Nineteen single swaps in a nanobody against a MoaD/ThiS family protein

The target is a MoaD/ThiS family protein from Spirochaetota, a relative of the small sulfur-carrier proteins; the sequence may be one domain of a longer chain. The binder is a nanobody of 117 residues. Both chains are numbered sequentially from their first residue.

Target: MITVRLKLSGLMAKYYKTSPRAKMESAELSDNATVTDLVDYYEIPREKVHLVVVNRERGEMDTVLRDGDEVWLLPLAHGG
Starting binder: QVQLQESGGGLVQAGGSLRLSCAASGSINDDYHFGWYRQAPGKQRELVAVIAEDMAFPADSVKGRFTISRDNAKNTVYLQMDSLRPEDTAVYYCNAITDDPPFQDYWGQGTQVTVSS

A model of the two together, with the target as the first chain:
Amino acid sequence: MITVRLKLSGLMAKYYKTSPRAKMESAELSDNATVTDLVDYYEIPREKVHLVVVNRERGEMDTVLRDGDEVWLLPLAHGG
Amino acid sequence: QVQLQESGGGLVQAGGSLRLSCAASGSINDDYHFGWYRQAPGKQRELVAVIAEDMAFPADSVKGRFTISRDNAKNTVYLQMDSLRPEDTAVYYCNAITDDPPFQDYWGQGTQVTVSS
């Protein structure tokens, strides 16, 4: 098991399990989990994720996560 | 409420540079993320660059040529465009997204950039 921290921006913040006003949450995932697995764990539609940031660097949906990673998911700008 | 106003567009030769500005006013805080988008005639609007906190993420099509930055003292976001090409011709829009309910995003009016050969 690994523990990661998740930060969600924009409309994606409604997917936090505790509150849409949360700023960050911890999640426990299987070893070798990817960003896609984290997204699925939170039931976020994959198409809503436009930018993936892992430990303050650009990541991808297939980036493999490690214990203690910080993942930030940002949407495509809404409205257009 | 947030208002965004772009400036700095114009006509420039291929290989040249422009700097776009996006002045933000209203109820701004540090949780806002800013982006630049562009739309050329007959094309869909596309992402150019995002700035989140102090981290800049240009789109692959402009990486190495365009730089997004932010001046928090002036509440202004910039897009430095270097090595411009005719295919960069488009209307450029500034966008702001908040992480707080109601999660509304905001757009400027756009500024025209035209790159001539």

The structures are computed, and each change in binding is a prediction, not a measurement.

The site on the target is greasy in the middle and charged around it. Strand residues L51, V53, W72 and L74 offer hydrophobic surface, K7, K23, R56 and R58 bring positive charge, and the loop at P75, L76, A77 and H78 adds small or greasy side chains and exposed backbone. In the starting model, the binder's CDR2 covers the strands: V50 and F57 sit on L51, A52 and M55 on W72, while E53 and D54 pair with R56. CDR3 reaches S9, G10 and K23, and framework residues Y37 and W107 meet the A77 and H78 stretch. Each swap below is made on the incumbent, the best design so far.

1. With D100N, the binder likely ranks alongside the incumbent, which stays as it is. D100, in CDR3, forms a salt bridge with the target's K23. N100 is neutral and makes no steady contact, though I97 nearby now rests on P75. The model seems able to spare this charge pair, perhaps because the binder's D31 also pairs with K23 in the starting design.

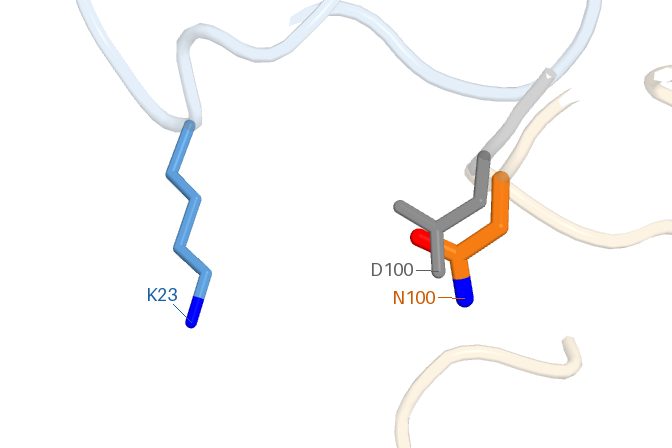
D100N beside the target's K23, with the old side chain in gray, the new one in orange and the target in blue. The close-ups each come from a single predicted structure, whose polar contacts are dashed; some don't hold up in repeat predictions, and the text doesn't count them.

2. By the model's reckoning, the N95F variant is as good a binder as the incumbent, and the incumbent is kept. N95, in CDR3, only grazes the target's A77; F95 lies firmly against it, and T98 gains a backbone-to-backbone hydrogen bond with G10. A77 is small, so it probably offers a large ring little to hold.

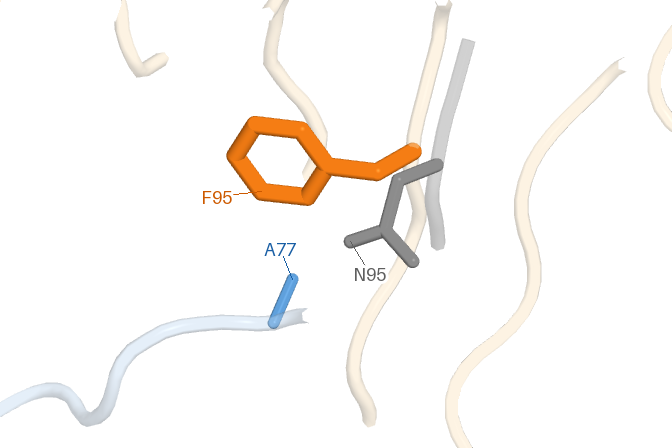
N95F and the target's A77.

3. The thing to know about F34V is that it is predicted to strengthen the interaction with the target, so it becomes the new incumbent. Residue 34, in CDR1, has no steady target contact as either phenylalanine or valine, and I97 even loses its packing against A77. The contacts don't explain the gain; an indirect effect of the smaller side chain within the binder is possible.

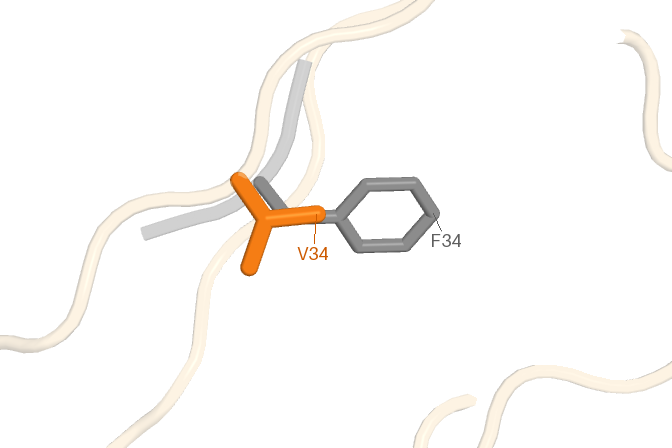
F34V, with no target residue close enough to be drawn.

4. Predicted interface score for V50L against the target: likely worse than that of the incumbent, so V50 stays. V50, in CDR2, packs against the target's L51. The longer L50 makes only marginal contact with L51 and L74, even as M55 gains V53 and I97 regains A77. Both side chains are greasy, so the likely trouble is size.

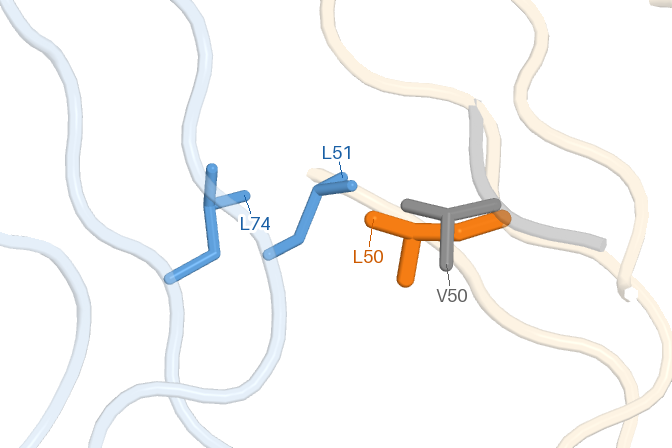
V50L with the target's L51 and L74.

5. Under A52H, the predicted affinity of this binder moves downward, and the swap is dropped. A52, in CDR2, sits on the target's W72. H52 keeps that contact and adds a hydrogen bond to K7, but the surroundings shift: V50 trades L51 for L74, H33 leaves L74, and Y37 loses its hydrogen bond to the backbone of A77. The bulkier side chain probably disturbs more than its new bond repays.

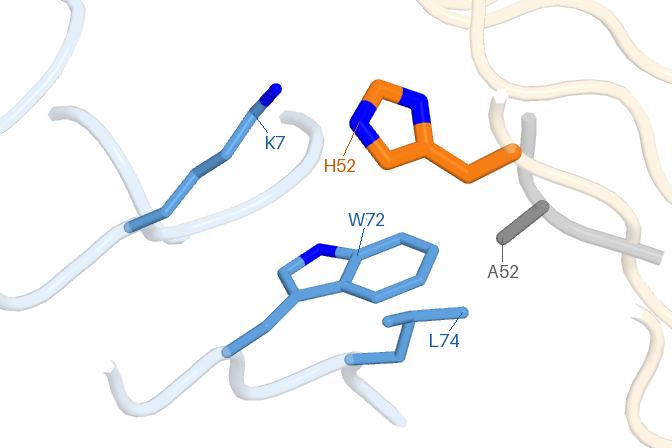
A52H with the target's K7, W72 and L74.

6. As a variant of the incumbent, A52T is predicted to be a weaker binder of the target, and A52 remains. T52 still packs on W72. Around it, H33 gains a hydrogen bond to S9 and D99 a salt bridge with K7, while E53 gives up its own salt bridge with K7. As with histidine, the added size and polarity seem unwelcome against W72.

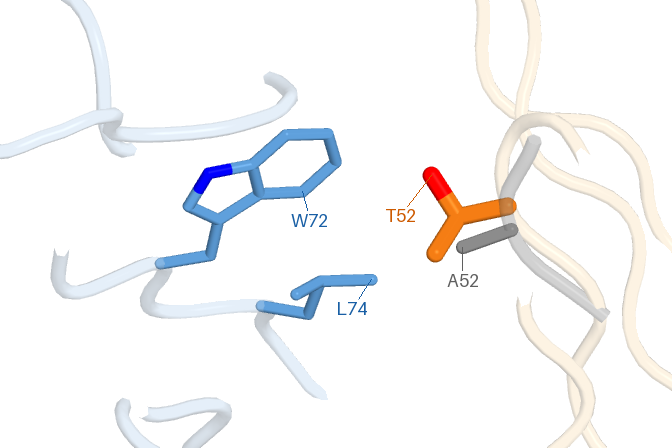
A52T with the target's W72 and L74.

7. With D54P, the binder likely ranks far below the incumbent, which is retained. D54, in CDR2, forms a salt bridge with the target's R56. The model can't place the proline variant with any confidence, so there are no new contacts to read. Proline carries no charge to offer R56, and its rigid ring may also alter the loop.

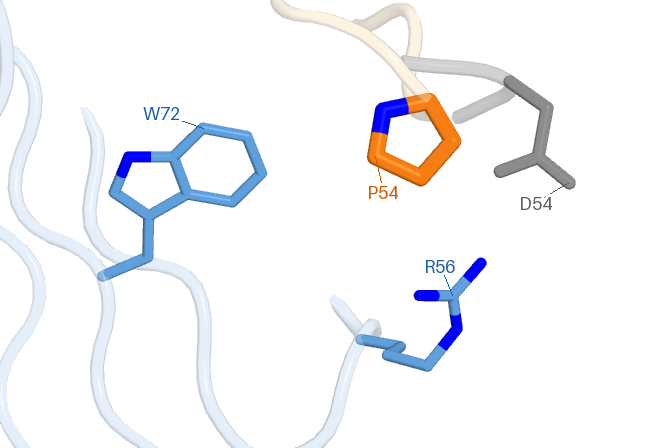
D54P with the target's R56 and W72.

8. By the model's reckoning, the D99Y variant is as good a binder as the incumbent, which is left unchanged. D99, in CDR3, touches S9, G10, K23 and W72 only lightly at this stage. Y99 packs against K7, L8 and S9, and its backbone hydrogen-bonds to K23. Meanwhile E53 loses its salt bridge with K7, and F103 moves from L11 to P20. The gains and losses plausibly offset each other.

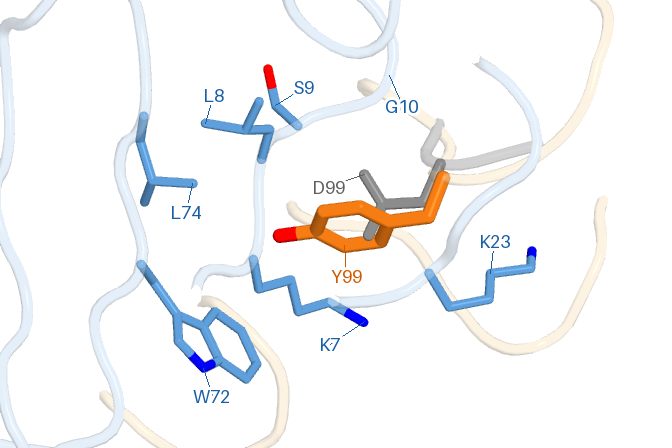
D99Y with the target's K7, L8, S9, G10, K23, W72 and L74.

9. The thing to know about M55W is that it is predicted to weaken the interaction with the target severely, so M55 stays. M55, in CDR2, packs on the target's R56 and W72. With tryptophan the model settles on no trustworthy arrangement. The large, rigid ring system is probably too big for a place that flexible methionine fills.

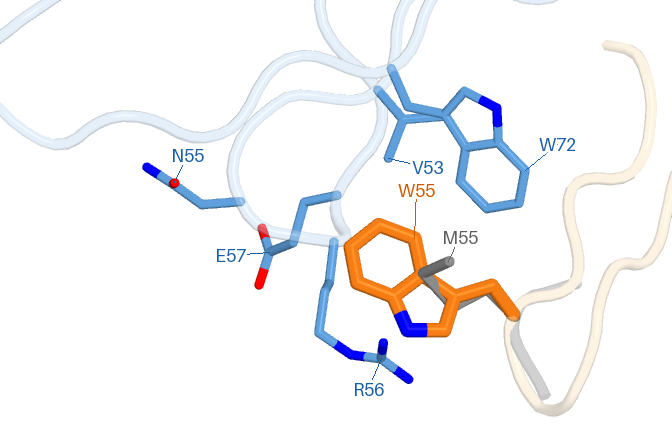
M55W laid onto the earlier design's pose, with the target's V53, N55, R56, E57 and W72.

10. Predicted interface score for N95L against the target: likely equal to that of the incumbent, and nothing is carried forward. N95 packs on the target's A77; L95 covers both L76 and A77. H33 also gains W72, I97 gains P75, and T98 pairs backbone to backbone with G10. As with N95F, more greasy contact here brings no predicted benefit, so this spot seems to carry little of the binding.

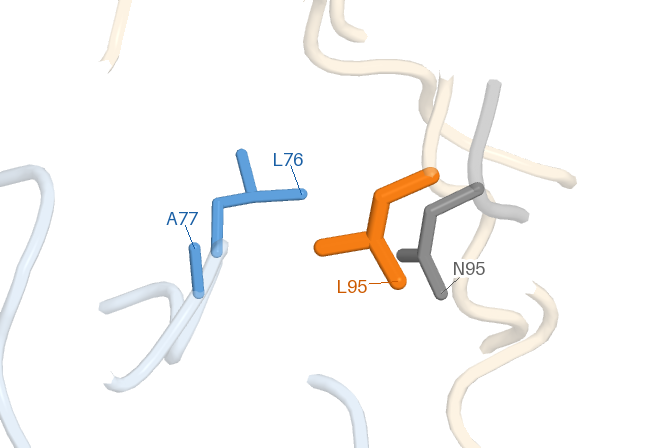
N95L with the target's L76 and A77.

11. Under F57Y, the predicted affinity of this binder moves sharply downward, and F57 is kept. F57, in CDR2, packs on the target's L51, V53, E57 and R58. The tyrosine variant yields no pose the model trusts. The two side chains differ only by a hydroxyl, so the likely objection is a polar group placed against L51 and V53.

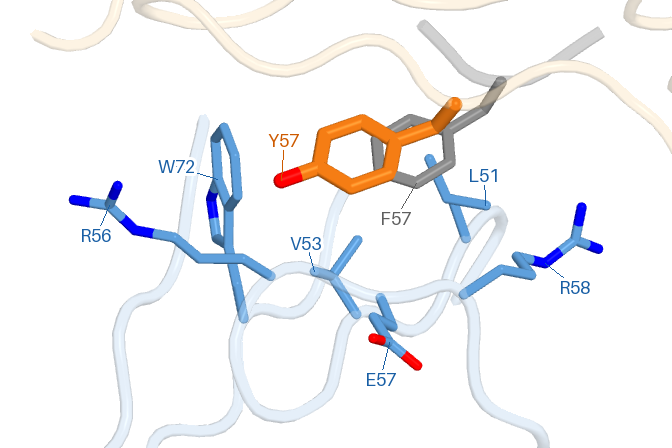
F57Y with the target's L51, V53, R56, E57, R58 and W72.

12. As a variant of the incumbent, I97G is predicted to be a weaker binder of the target, and it goes no further. I97, in CDR3, touches G10 and P75 only lightly, and G97 has no steady contact at all. Glycine removes the greasy side chain and loosens the backbone; either could account for the loss.

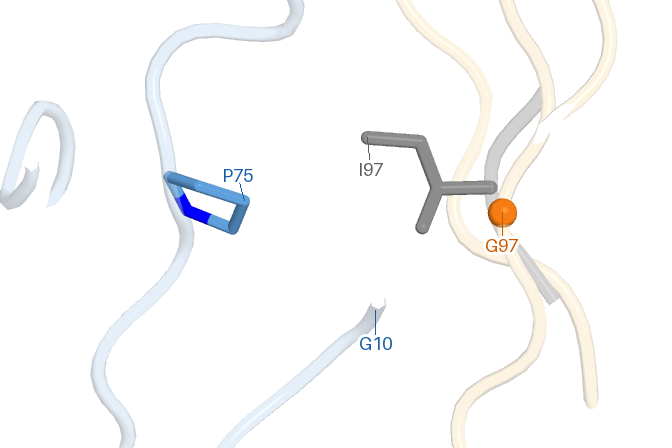
I97G with the target's G10 and P75.

13. With D105Q, the binder likely ranks above the incumbent and replaces it. D105, near the end of CDR3, barely reaches the target's A77 at this stage. The side chain of Q105 hydrogen-bonds to the backbone of H78. D99 also gains W72, D100 packs on K23 and P101 on R21, though E53 loses its salt bridge with K7. A neutral amide may simply suit this stretch of backbone better than a charged acid.

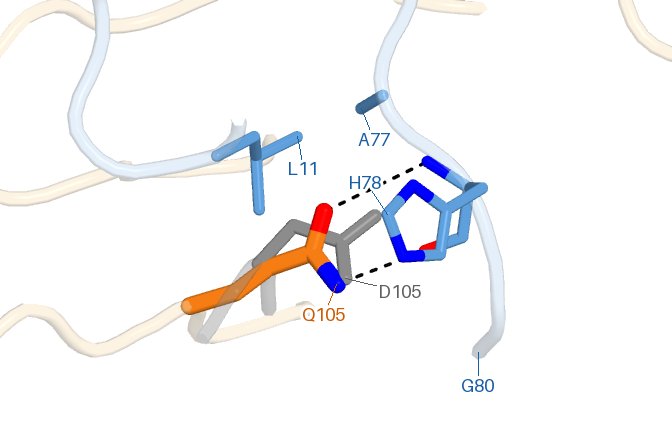
D105Q with the target's L11, A77, H78 and G80.

14. By the model's reckoning, the F103A variant is as good a binder as the incumbent, which stands. F103, in CDR3, packs on the target's G10; the much smaller A103 packs on G10 and L11. H33 gains a hydrogen bond to S9 and D99 a backbone-to-backbone one with G10, while L47 leaves L76. The big ring is apparently not essential here.

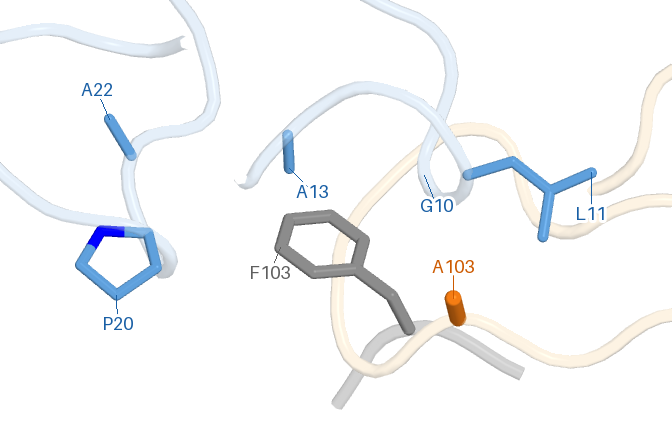
F103A with the target's G10, L11, A13, P20 and A22.

15. The thing to know about M55L is that it is predicted to strengthen the interaction with the target, so it joins the incumbent. M55 packs on V53, R56 and W72, whereas L55 keeps only R56. Elsewhere, H33 packs on P75 and hydrogen-bonds to its backbone, and V50 moves from L51 to L76. Since residue 55 itself loses contacts, the gain may come from this compact side chain letting its neighbours settle differently.

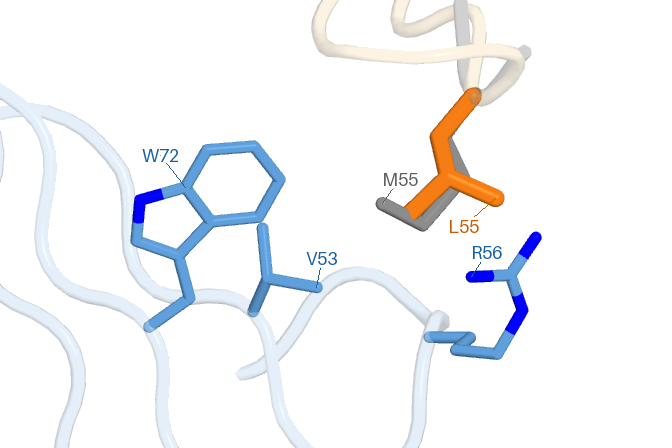
M55L with the target's V53, R56 and W72.

16. Predicted interface score for D99Q against the target: likely far worse than that of the incumbent, so D99 remains. D99 now hydrogen-bonds to S9 and packs on S9 and W72. Q99 still packs on S9 and bonds to the backbone of G10, but W72 is lost, and so are H33's contacts with P75. Lost charge alone can't be the reason, since D99Y holds level in an earlier background; the contacts don't settle why this drop is so large.

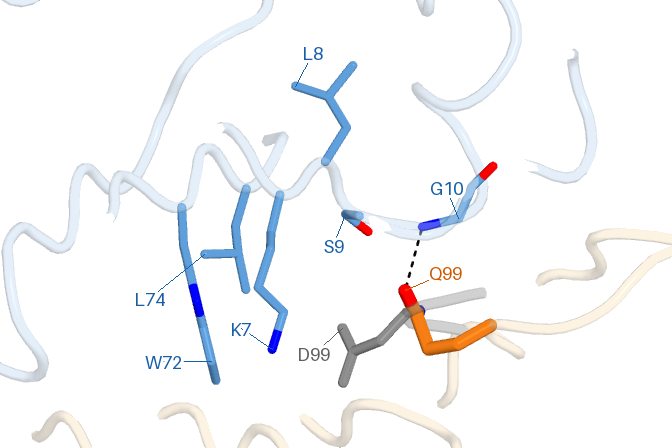
D99Q with the target's K7, L8, S9, G10, W72 and L74.

17. Under P101L, the predicted affinity of this binder moves sharply downward, and P101 stays. P101, in CDR3, packs on the target's A13; L101 packs on P20 instead. I97 leaves L76, T98 loses its backbone pairing with G10, and D99 no longer packs on S9. Leucine is greasy too, so the likelier loss is proline's rigidity, which may help hold the loop in shape.

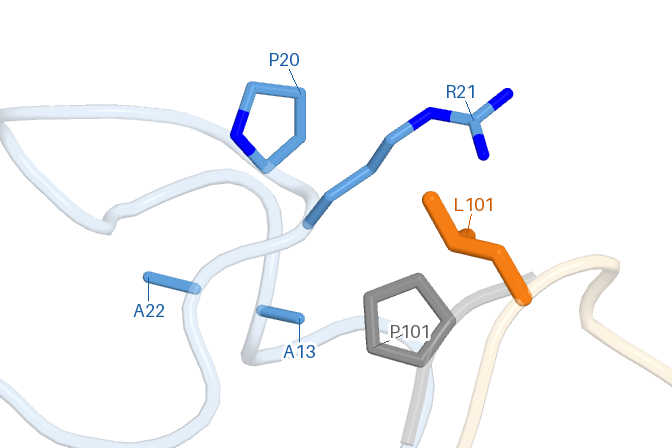
P101L with the target's A13, P20, R21 and A22.

18. As a variant of the incumbent, L55F is predicted to be a far weaker binder of the target, and L55 is retained. F55 keeps R56 and adds W72, and H33 turns to S9 and W72. In exchange, H33 gives up P75 and V50 gives up L76. As with M55W, a bulky aromatic ring seems too large here, even when it finds more to touch.

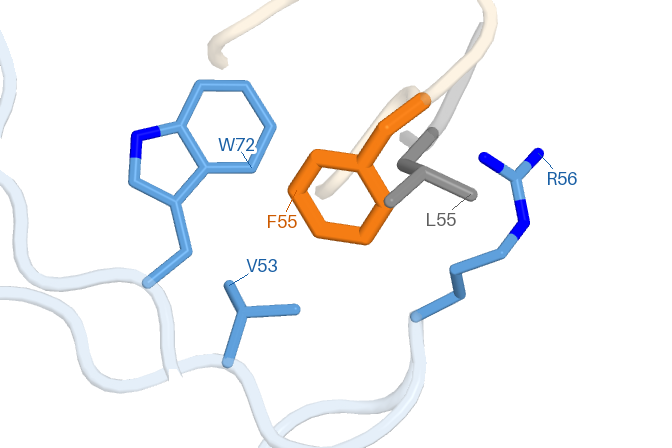
L55F with the target's V53, R56 and W72.

19. With F57W, the binder likely ranks far below the incumbent, which again holds. W57 keeps L51, V53 and R58 and adds W72, yet E53 loses its salt bridge with R56, T98 its backbone bond with G10, and D99 its packing on W72. Tryptophan is probably too large for the space phenylalanine fills.

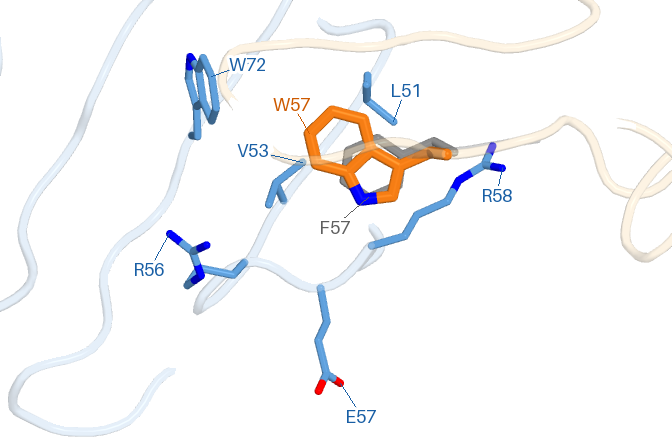
F57W with the target's L51, V53, R56, E57, R58 and W72.

The best design carries F34V, D105Q and M55L together, and is predicted to bind far better than the starting nanobody.

Final binder: QVQLQESGGGLVQAGGSLRLSCAASGSINDDYHVGWYRQAPGKQRELVAVIAEDLAFPADSVKGRFTISRDNAKNTVYLQMDSLRPEDTAVYYCNAITDDPPFQQYWGQGTQVTVSS

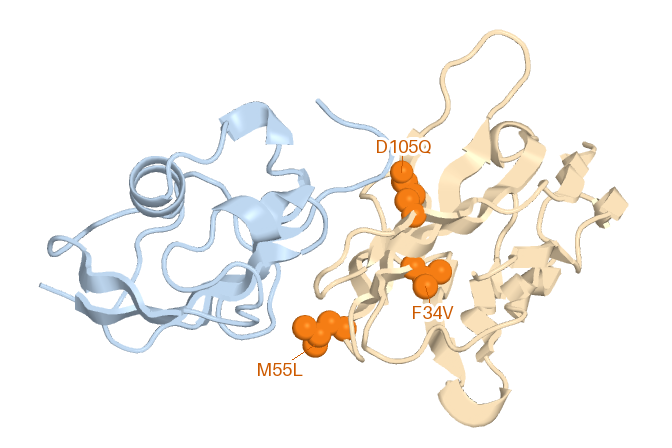
The whole final complex, with the target in pale blue, the binder in pale orange and the side chains that differ from the start as orange spheres.

What this target wants from a binder, as far as the predictions go, is a closely fitted CDR2. Position 57 favors phenylalanine against L51, V53 and R58; neither a hydroxyl nor a larger ring is tolerated. Position 55 favors a compact, flexible greasy side chain, leucine over methionine, and aromatic rings are best avoided. Position 52 should stay as small as alanine over W72, and valine is preferred to leucine at 50. Acids at 53 and 54 suit the positive charge of K7 and R56, though only D54 is tested directly, and only with proline, which changes shape as well as charge.

In CDR3, the predictions favor proline at 101 and a greasy side chain rather than glycine at 97. Aspartate is the safe choice at 99: glutamine is costly there, while tyrosine holds level in an earlier background. Positions 95, 100 and 103 look permissive, so they are poor places to expect gains. Glutamine is favored over aspartate at 105, but its hydrogen bond to H78 is not among the steady contacts of the final model, so the reason stays open. Valine at 34 helps without touching the target, a reminder that residues behind the interface can matter.

The broader lesson is that added contacts are a weak guide here. F57W and L55F both touch more of the target and are predicted to do far worse, while M55L touches less and is predicted to do better. The predictions favor preserving the fit of the whole surface over filling it with larger side chains.